Student: The target is a phage metallopeptidase domain-containing protein from a Spirochaetota bacterium.

Target sequence: MAGDTINLSDFMTFLLQDIITATPLFSHIDMNRVLVCSAYNKKVTGGGIFAKVVPLRFENGVTVKKFRNHWYAFPKIMNNGFEILYIVYFYIPRYFDLPAYEKLNVAFHELYHINPEFNGDVRRMGAYKFSHGYSKEHFNNQFKDELSHYYNKIKNTPLYAILEMNFAQIAEHFETVYTRNMKVPRPKKIKDT

Starting minibinder: MVRRYRSSSRSSSGSGLTADILDELIETATDQIEQMKSQGASEEFIESLTNLLESLKRARRRL

Predicted complex (target, then binder):
Amino acid sequence: MAGDTINLSDFMTFLLQDIITATPLFSHIDMNRVLVCSAYNKKVTGGGIFAKVVPLRFENGVTVKKFRNHWYAFPKIMNNGFEILYIVYFYIPRYFDLPAYEKLNVAFHELYHINPEFNGDVRRMGAYKFSHGYSKEHFNNQFKDELSHYYNKIKNTPLYAILEMNFAQIAEHFETVYTRNMKVPRPKKIKDT
Amino acid sequence: MVRRYRSSSRSSSGSGLTADILDELIETATDQIEQMKSQGASEEFIESLTNLLESLKRARRRL
Repeated sequence: MAGDTINLSDFMTFLLQDIITATPLFSHIDMNRVLVCSAYNKKVTGGGIFAKVVPLRFENGVTVKKFRNHWYAFPKIMNNGFEILYIVYFYIPRYFDLPAYEKLNVAFHELYHINPEFNGDVRRMGAYKFSHGYSKEHFNNQFKDELSHYYNKIKNTPLYAILEMNFAQIAEHFETVYTRNMKVPRPKKIKDT
Repeated sequence: MVRRYRSSSRSSSGSGLTADILDELIETATDQIEQMKSQGASEEFIESLTNLLESLKRARRRL
């Protein structure tokens, strides 16, 4: 192992597991089938994205889908005998530059996107997110009590102290900061027979 | 793939996370690792948590 290092993807893996353990709303999520990665944003002014969940199966968890006379499937990604069903990306540095409560809000938002059946599809709400705020607020209202409860559990703990650090502060404290990067998998056309 | 970010240009001071904060984080991460092992978590999931734990321990020893 390198000397004084931190891998922020490993930190977020730890955080997401702690949230899941503490939050019955997310009891369907098995982190053995979730890979946590980071993405790099170049300078983006205004409201960009801070995180993203990428499902690795199609609607209702089906493994193949027909589109315009061709069959498609996601590449199968294995993690020591477990098929990965989701990749959660956190954008660097933007996610870590959020206020601590907003870091939690974003983490809850991404976990809430995972389908309750945990089948490799995203949660279907009947309505899609709009570009204006009321749709995002409706989505976030579905977990706001759980978020508040978790916040109150950790707000006076050392876990929250790390969440209060921005990216520069983390980089000052640790000699080397790593993240796990993976190109976002896309569906690939499969053999027609 | 792991992406490296340089930190040496910013600070060599020991300020930031205190010894007490790091001690409690180490305890929490240790407990999570033990819990996940007992639940049969994959080697790679445990390795991810262990890497975090070792990073916290190294930061603690620098204090």

Tutor: Every structure and outcome here reflects how a prediction model sees the interface, and none is a laboratory measurement.

Student: What happens with S48N and A59E in the binder's second helix?

Tutor: The pair is expected to hurt. S48 hydrogen bonds to the target's D10, while A59 lies at the edge of its H173 and F174. The mutant has no reliable modelled placement, so its contacts are unknown. Asparagine may misalign the hydrogen bond, or glutamate may put a charge too near an aromatic ring. The starting design remains our template, the best so far.

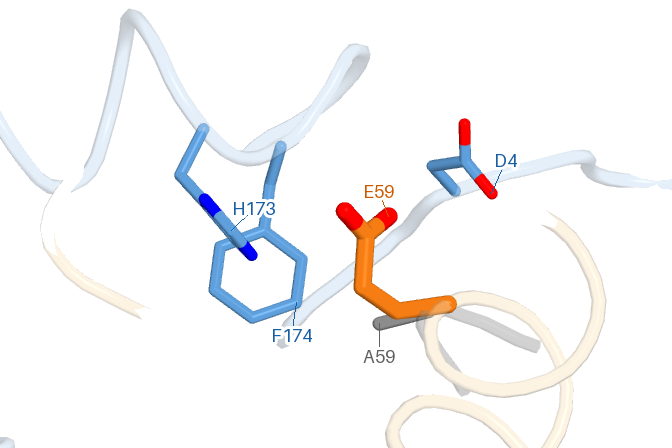
A59E near the target's D4, H173 and F174, with the old side chain gray, the new one orange and target residues blue. Dashes in these pictures mark polar contacts in a single prediction; the text follows the consensus of the predictions, so the two can differ.

Student: What about A29K, in the first helix?

Tutor: It is predicted to diminish binding. A29 only grazes the target's F14, and with lysine the binder finds no dependable position. A long, charged side chain probably suits this hydrophobic neighbor poorly.

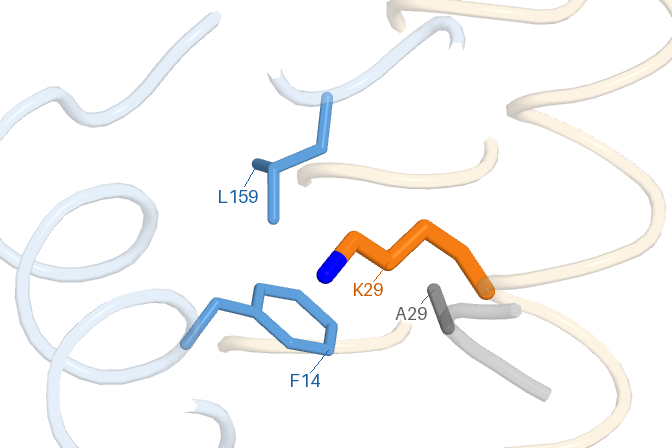
A29K with the target's F14 and L159.

Student: And Q32S, further along that helix?

Tutor: The modelled interface deteriorates. Q32 hydrogen bonds to the backbone of the target's F14 and rests against F14 and Q17. The mutant's placement is uncertain, but serine is likely too short to do either job.

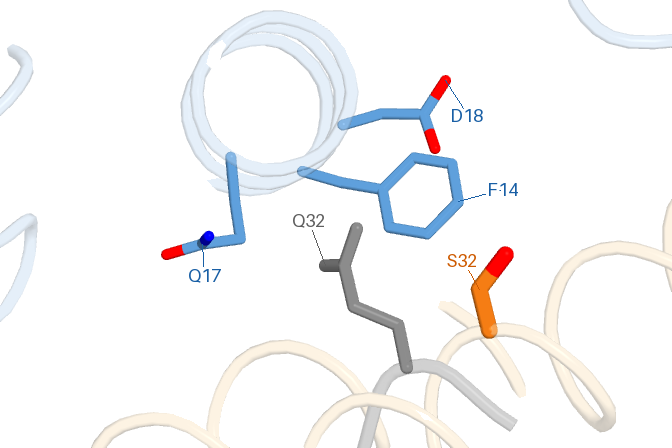
Q32S with the target's F14, Q17 and D18.

Student: How do R10N in the long loop and L49T in the second helix fare?

Tutor: Together they are computed to be unfavorable, with no clear binding geometry. In the template, R10 lies against the target's E172, and L49 against its T13 and F14. Asparagine gives up reach and positive charge, while threonine offers less hydrophobic surface and suits helices less well. Either could be responsible.

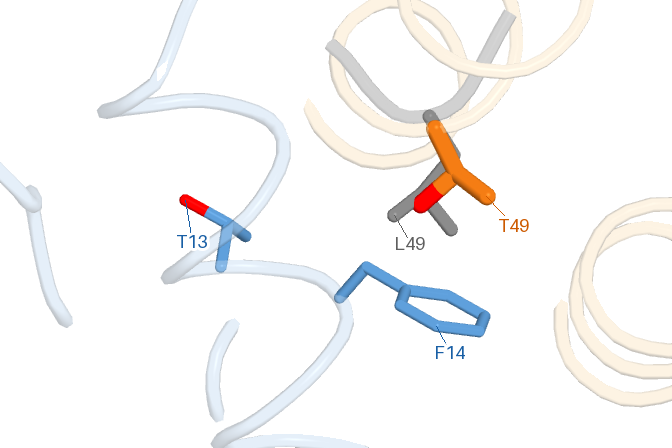
L49T with the target's T13 and F14.

Student: What does Q32E do?

Tutor: It is predicted to destabilize the complex, leaving the arrangement unresolved. Glutamate is about glutamine's size, but cannot donate a hydrogen bond to the backbone of the target's F14. Its charge may also be repelled by the target's nearby D18.

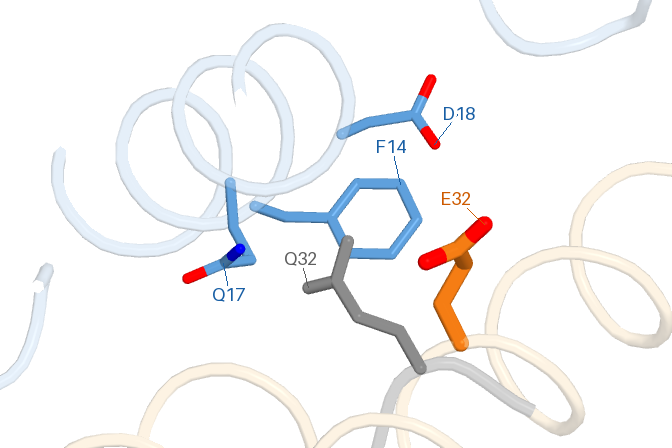
Q32E with the target's F14, Q17 and D18.

Student: What about R4K in the binder's strand, with L49F?

Tutor: That combination is expected to hurt. R4 lies across the target's T176 and Y178, and lysine keeps its charge but lacks its flat guanidinium group. Phenylalanine at 49 might crowd the target's T13 and F14. Without a trustworthy structure or separate mutants, both explanations are tentative.

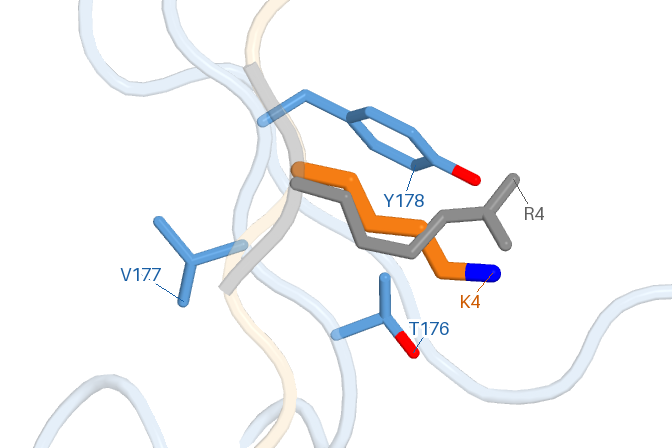
R4K with the target's T176, V177 and Y178.

Student: And S15I in the long loop, with L52R in the second helix?

Tutor: Predicted binding diminishes, and the binder has no well-defined placement. S15 merely brushes the target's H173, whereas L52 nestles among its I6, F11 and F14. Putting a charge into that hydrophobic cluster is the likelier problem, though S15I may contribute.

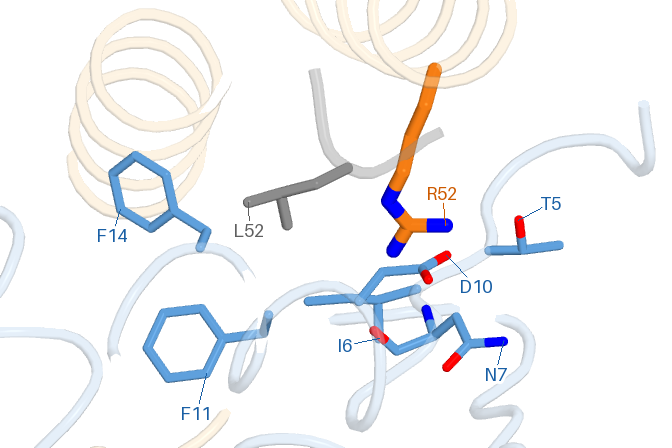
L52R overlaid on the template's pose, with the target's I6, D10, F11 and F14.

Student: How about Y5F in the strand and G16K in the long loop?

Tutor: The modelled interface improves, and this becomes the template. Like tyrosine, F5 contacts the target's I92, F167 and T179 and pairs with V177 through backbone hydrogen bonding. It also reaches the target's Y40. K16 only skims the target's H173, as glycine did. Dropping the hydroxyl may suit a largely hydrophobic site, or replacing glycine may steady the loop; the effects cannot be separated.

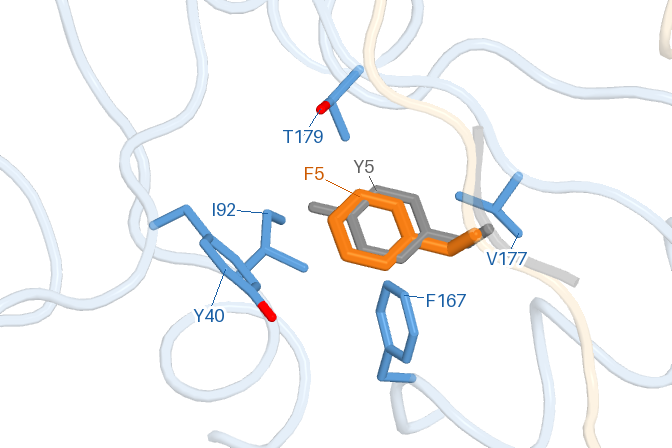
Y5F with the target's Y40, I92, F167, V177 and T179.

Student: What happens with S42N, between the helices?

Tutor: It is predicted to destabilize the complex severely. S42 sits against the target's F82, and its backbone hydrogen bonds to the target's N32. The mutant cannot be placed with confidence. Asparagine could in principle keep a backbone bond, so perhaps its bulk is the trouble, or it caps the next helix differently. The template stays.

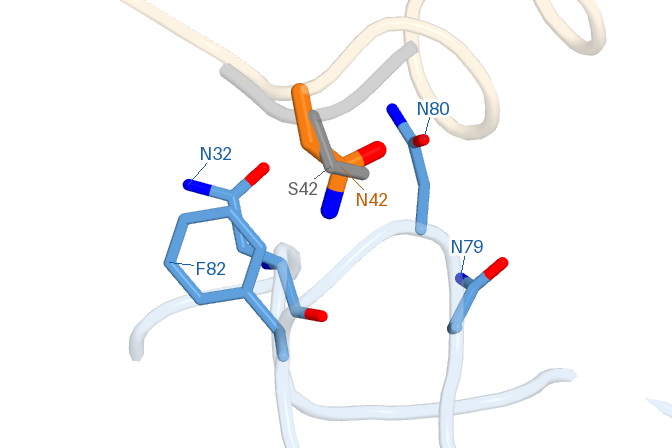
S42N with the target's N32, N79, N80 and F82.

Student: And A29V?

Tutor: It is predicted to boost binding greatly, so it joins the template. Valine sits firmly against the target's F14, which alanine hardly reached. Given the lysine result, this spot seems to want compact hydrophobic bulk. Elsewhere, the binder's S15, K16 and S42 gain interactions with the target's H173, M165 and N32 respectively, while L49 loses touch with the target's T13.

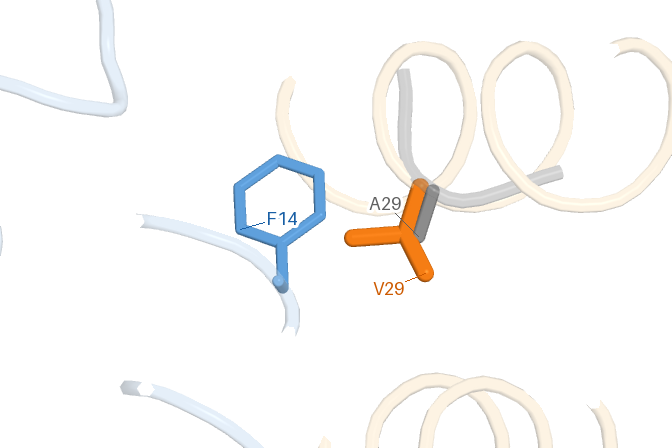
A29V with the target's F14.

Student: What about L17V in the long loop and L22Q in the first helix?

Tutor: They are computed to be strongly unfavorable, with no credible docked arrangement. L17 fits against the target's M165, H173 and F174, which the shorter valine may fail to reach. L22 has little contact beyond a light touch on the target's H173, but glutamine could disturb the binder's own packing. Neither is kept.

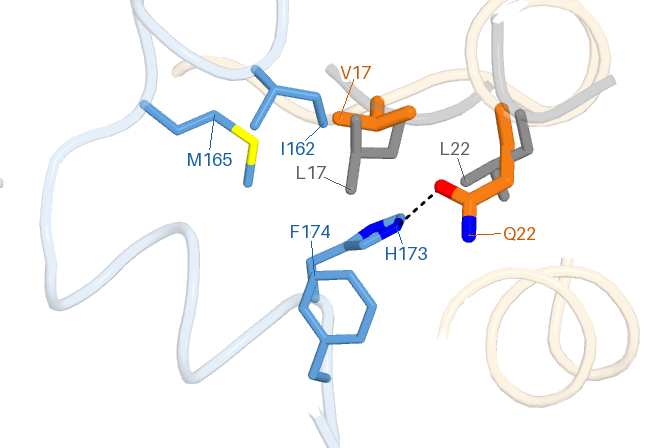
L17V and L22Q with the target's I162, M165, H173 and F174.

Student: How does K16L fare with E24A, in the first helix?

Tutor: Predicted binding is essentially unchanged. L16 keeps lysine's contact with the target's M165 and adds Q169, while A24 still meets the target's P158. The binder's E43 also gains a hydrogen bond to the target's N80. The added contacts bring no net benefit, and neither original charge appears essential. We keep the template.

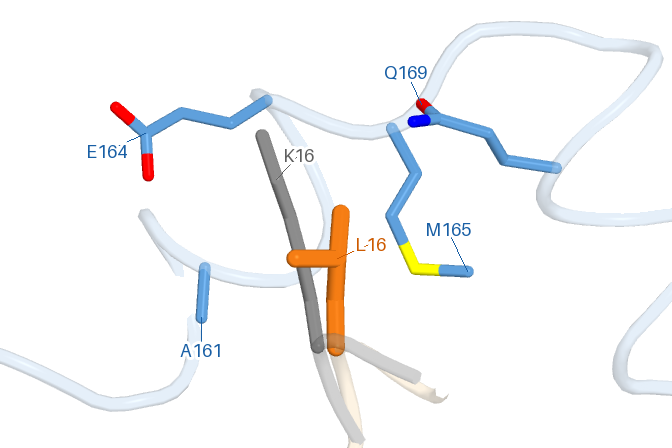
K16L with the target's A161, E164, M165 and Q169.

Student: What about T28M and L56F, one in each helix?

Tutor: The pair is predicted to stabilize the complex, and both go into the template. T28 leaned on the target's F14, whereas M28 reaches its P158 and L159. L56 scarcely met the target's F174, while F56 rests against both F174 and I162. The binder's L52 also gains contact with the target's D10. Larger hydrophobic side chains plausibly fill spare room, though neither mutation can take sole credit.

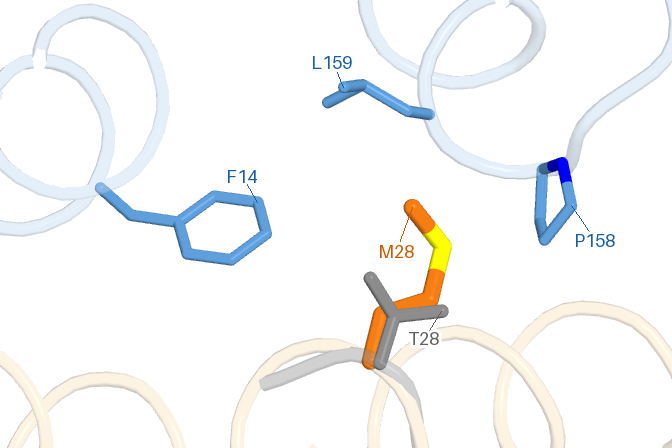
T28M with the target's F14, P158 and L159.

Student: And L49M with L52A?

Tutor: The modelled interface deteriorates sharply, and no convincing complex emerges. L49 touches the target's F14, and L52 its I6, D10, F11 and F14. Alanine at 52 probably leaves a cavity, although the flexible methionine at 49 may share the blame. Both leucines stay.

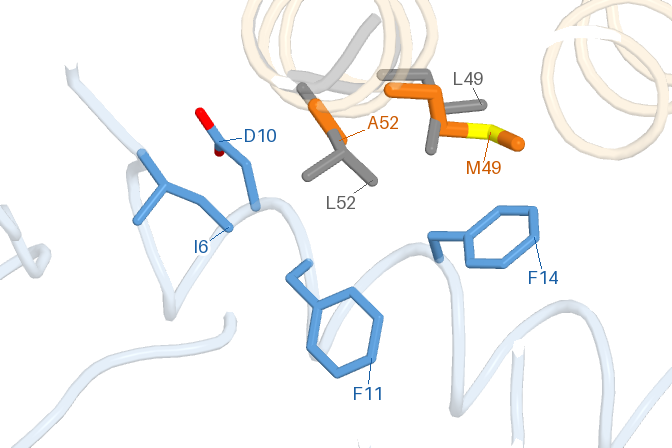
L52A and L49M with the target's I6, D10, F11 and F14.

Student: What do F5Q and Q32R do?

Tutor: Together they are computed to be about neutral, so the template stands. Q5 has no persistent target contact, giving up phenylalanine's packing with I92, F167 and V177 and the backbone bond to V177. R32 loses glutamine's hydrogen bond to the target's F14 and its contact with Q17, but lies against F14 and T21 and forms a salt bridge with D18. The binder's L25 also gains contact with the target's I162. Gains may offset losses, or both mutations may matter little. Unlike serine or glutamate, arginine offers a long hydrogen bond donor, which may explain why it is tolerated.

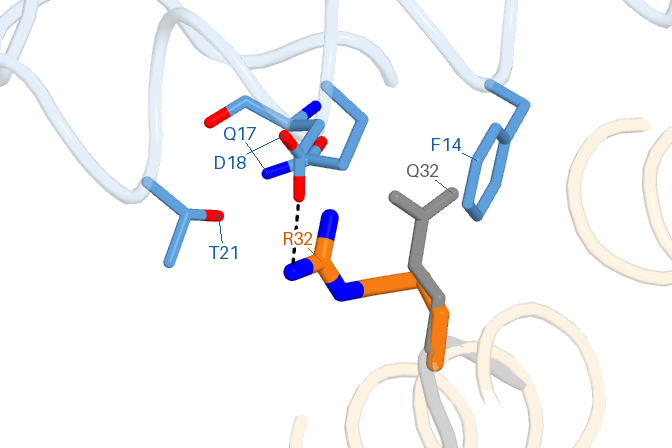
Q32R with the target's F14, Q17, D18 and T21.

Student: How about S12A in the long loop and R62M near the binder's C-terminus?

Tutor: They are expected to make little difference, and are not kept. S12 was only marginally in touch with the target's E172, and alanine makes no lasting contact. M62 loses arginine's salt bridge and just grazes the target's D4, while the binder's I21 slips off the target's A161. That salt bridge seems dispensable, perhaps because it is peripheral.

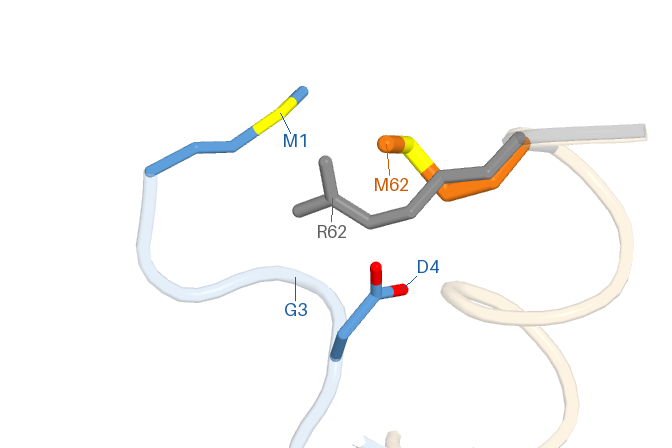
R62M with the target's M1, G3 and D4.

Student: Which design comes out best overall?

Tutor: The one carrying Y5F, G16K, T28M, A29V and L56F. It is predicted to bind far better than the start, with a confidently modelled interface.

Final sequence: MVRRFRSSSRSSSGSKLTADILDELIEMVTDQIEQMKSQGASEEFIESLTNLLESFKRARRRL

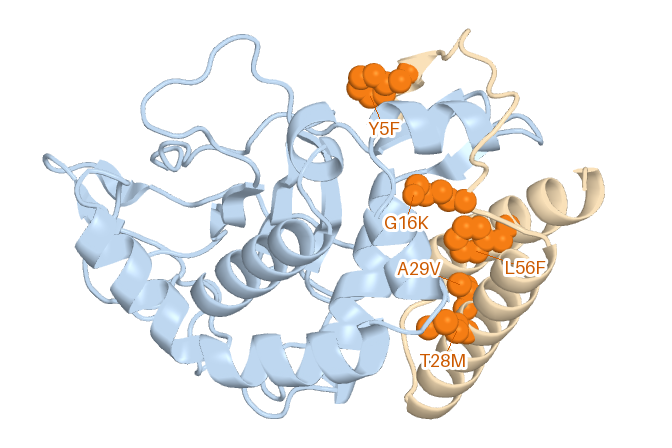
The final complex, with the target pale blue, the binder pale orange and side chains that differ from the start as orange spheres.

Student: So what does this target want from a binder?

Tutor: The predictions favor well-fitted hydrophobic side chains on two patches. Around the target's I6, F11 and F14, they favor binder V29, the clearest single gain, along with leucines at 49 and 52, though those are only ever changed alongside other mutations. Across the target's P158, L159, I162, M165 and F174, they favor binder L17 and the larger pair M28 and F56.

At the margins, they favor serine at binder position 42 and a long hydrogen bond donor at 32, glutamine or possibly arginine. The binder's strand pairs with the target's V177 to N181 and carries F5, although that ring may be replaceable. The charges at binder positions 16, 24 and 62 look optional.

The predictions argue against lysine at binder position 29, serine or glutamate at 32, and asparagine at 42. Less certainly, they also discourage shrinking L17 or L52, or placing a charge at 52.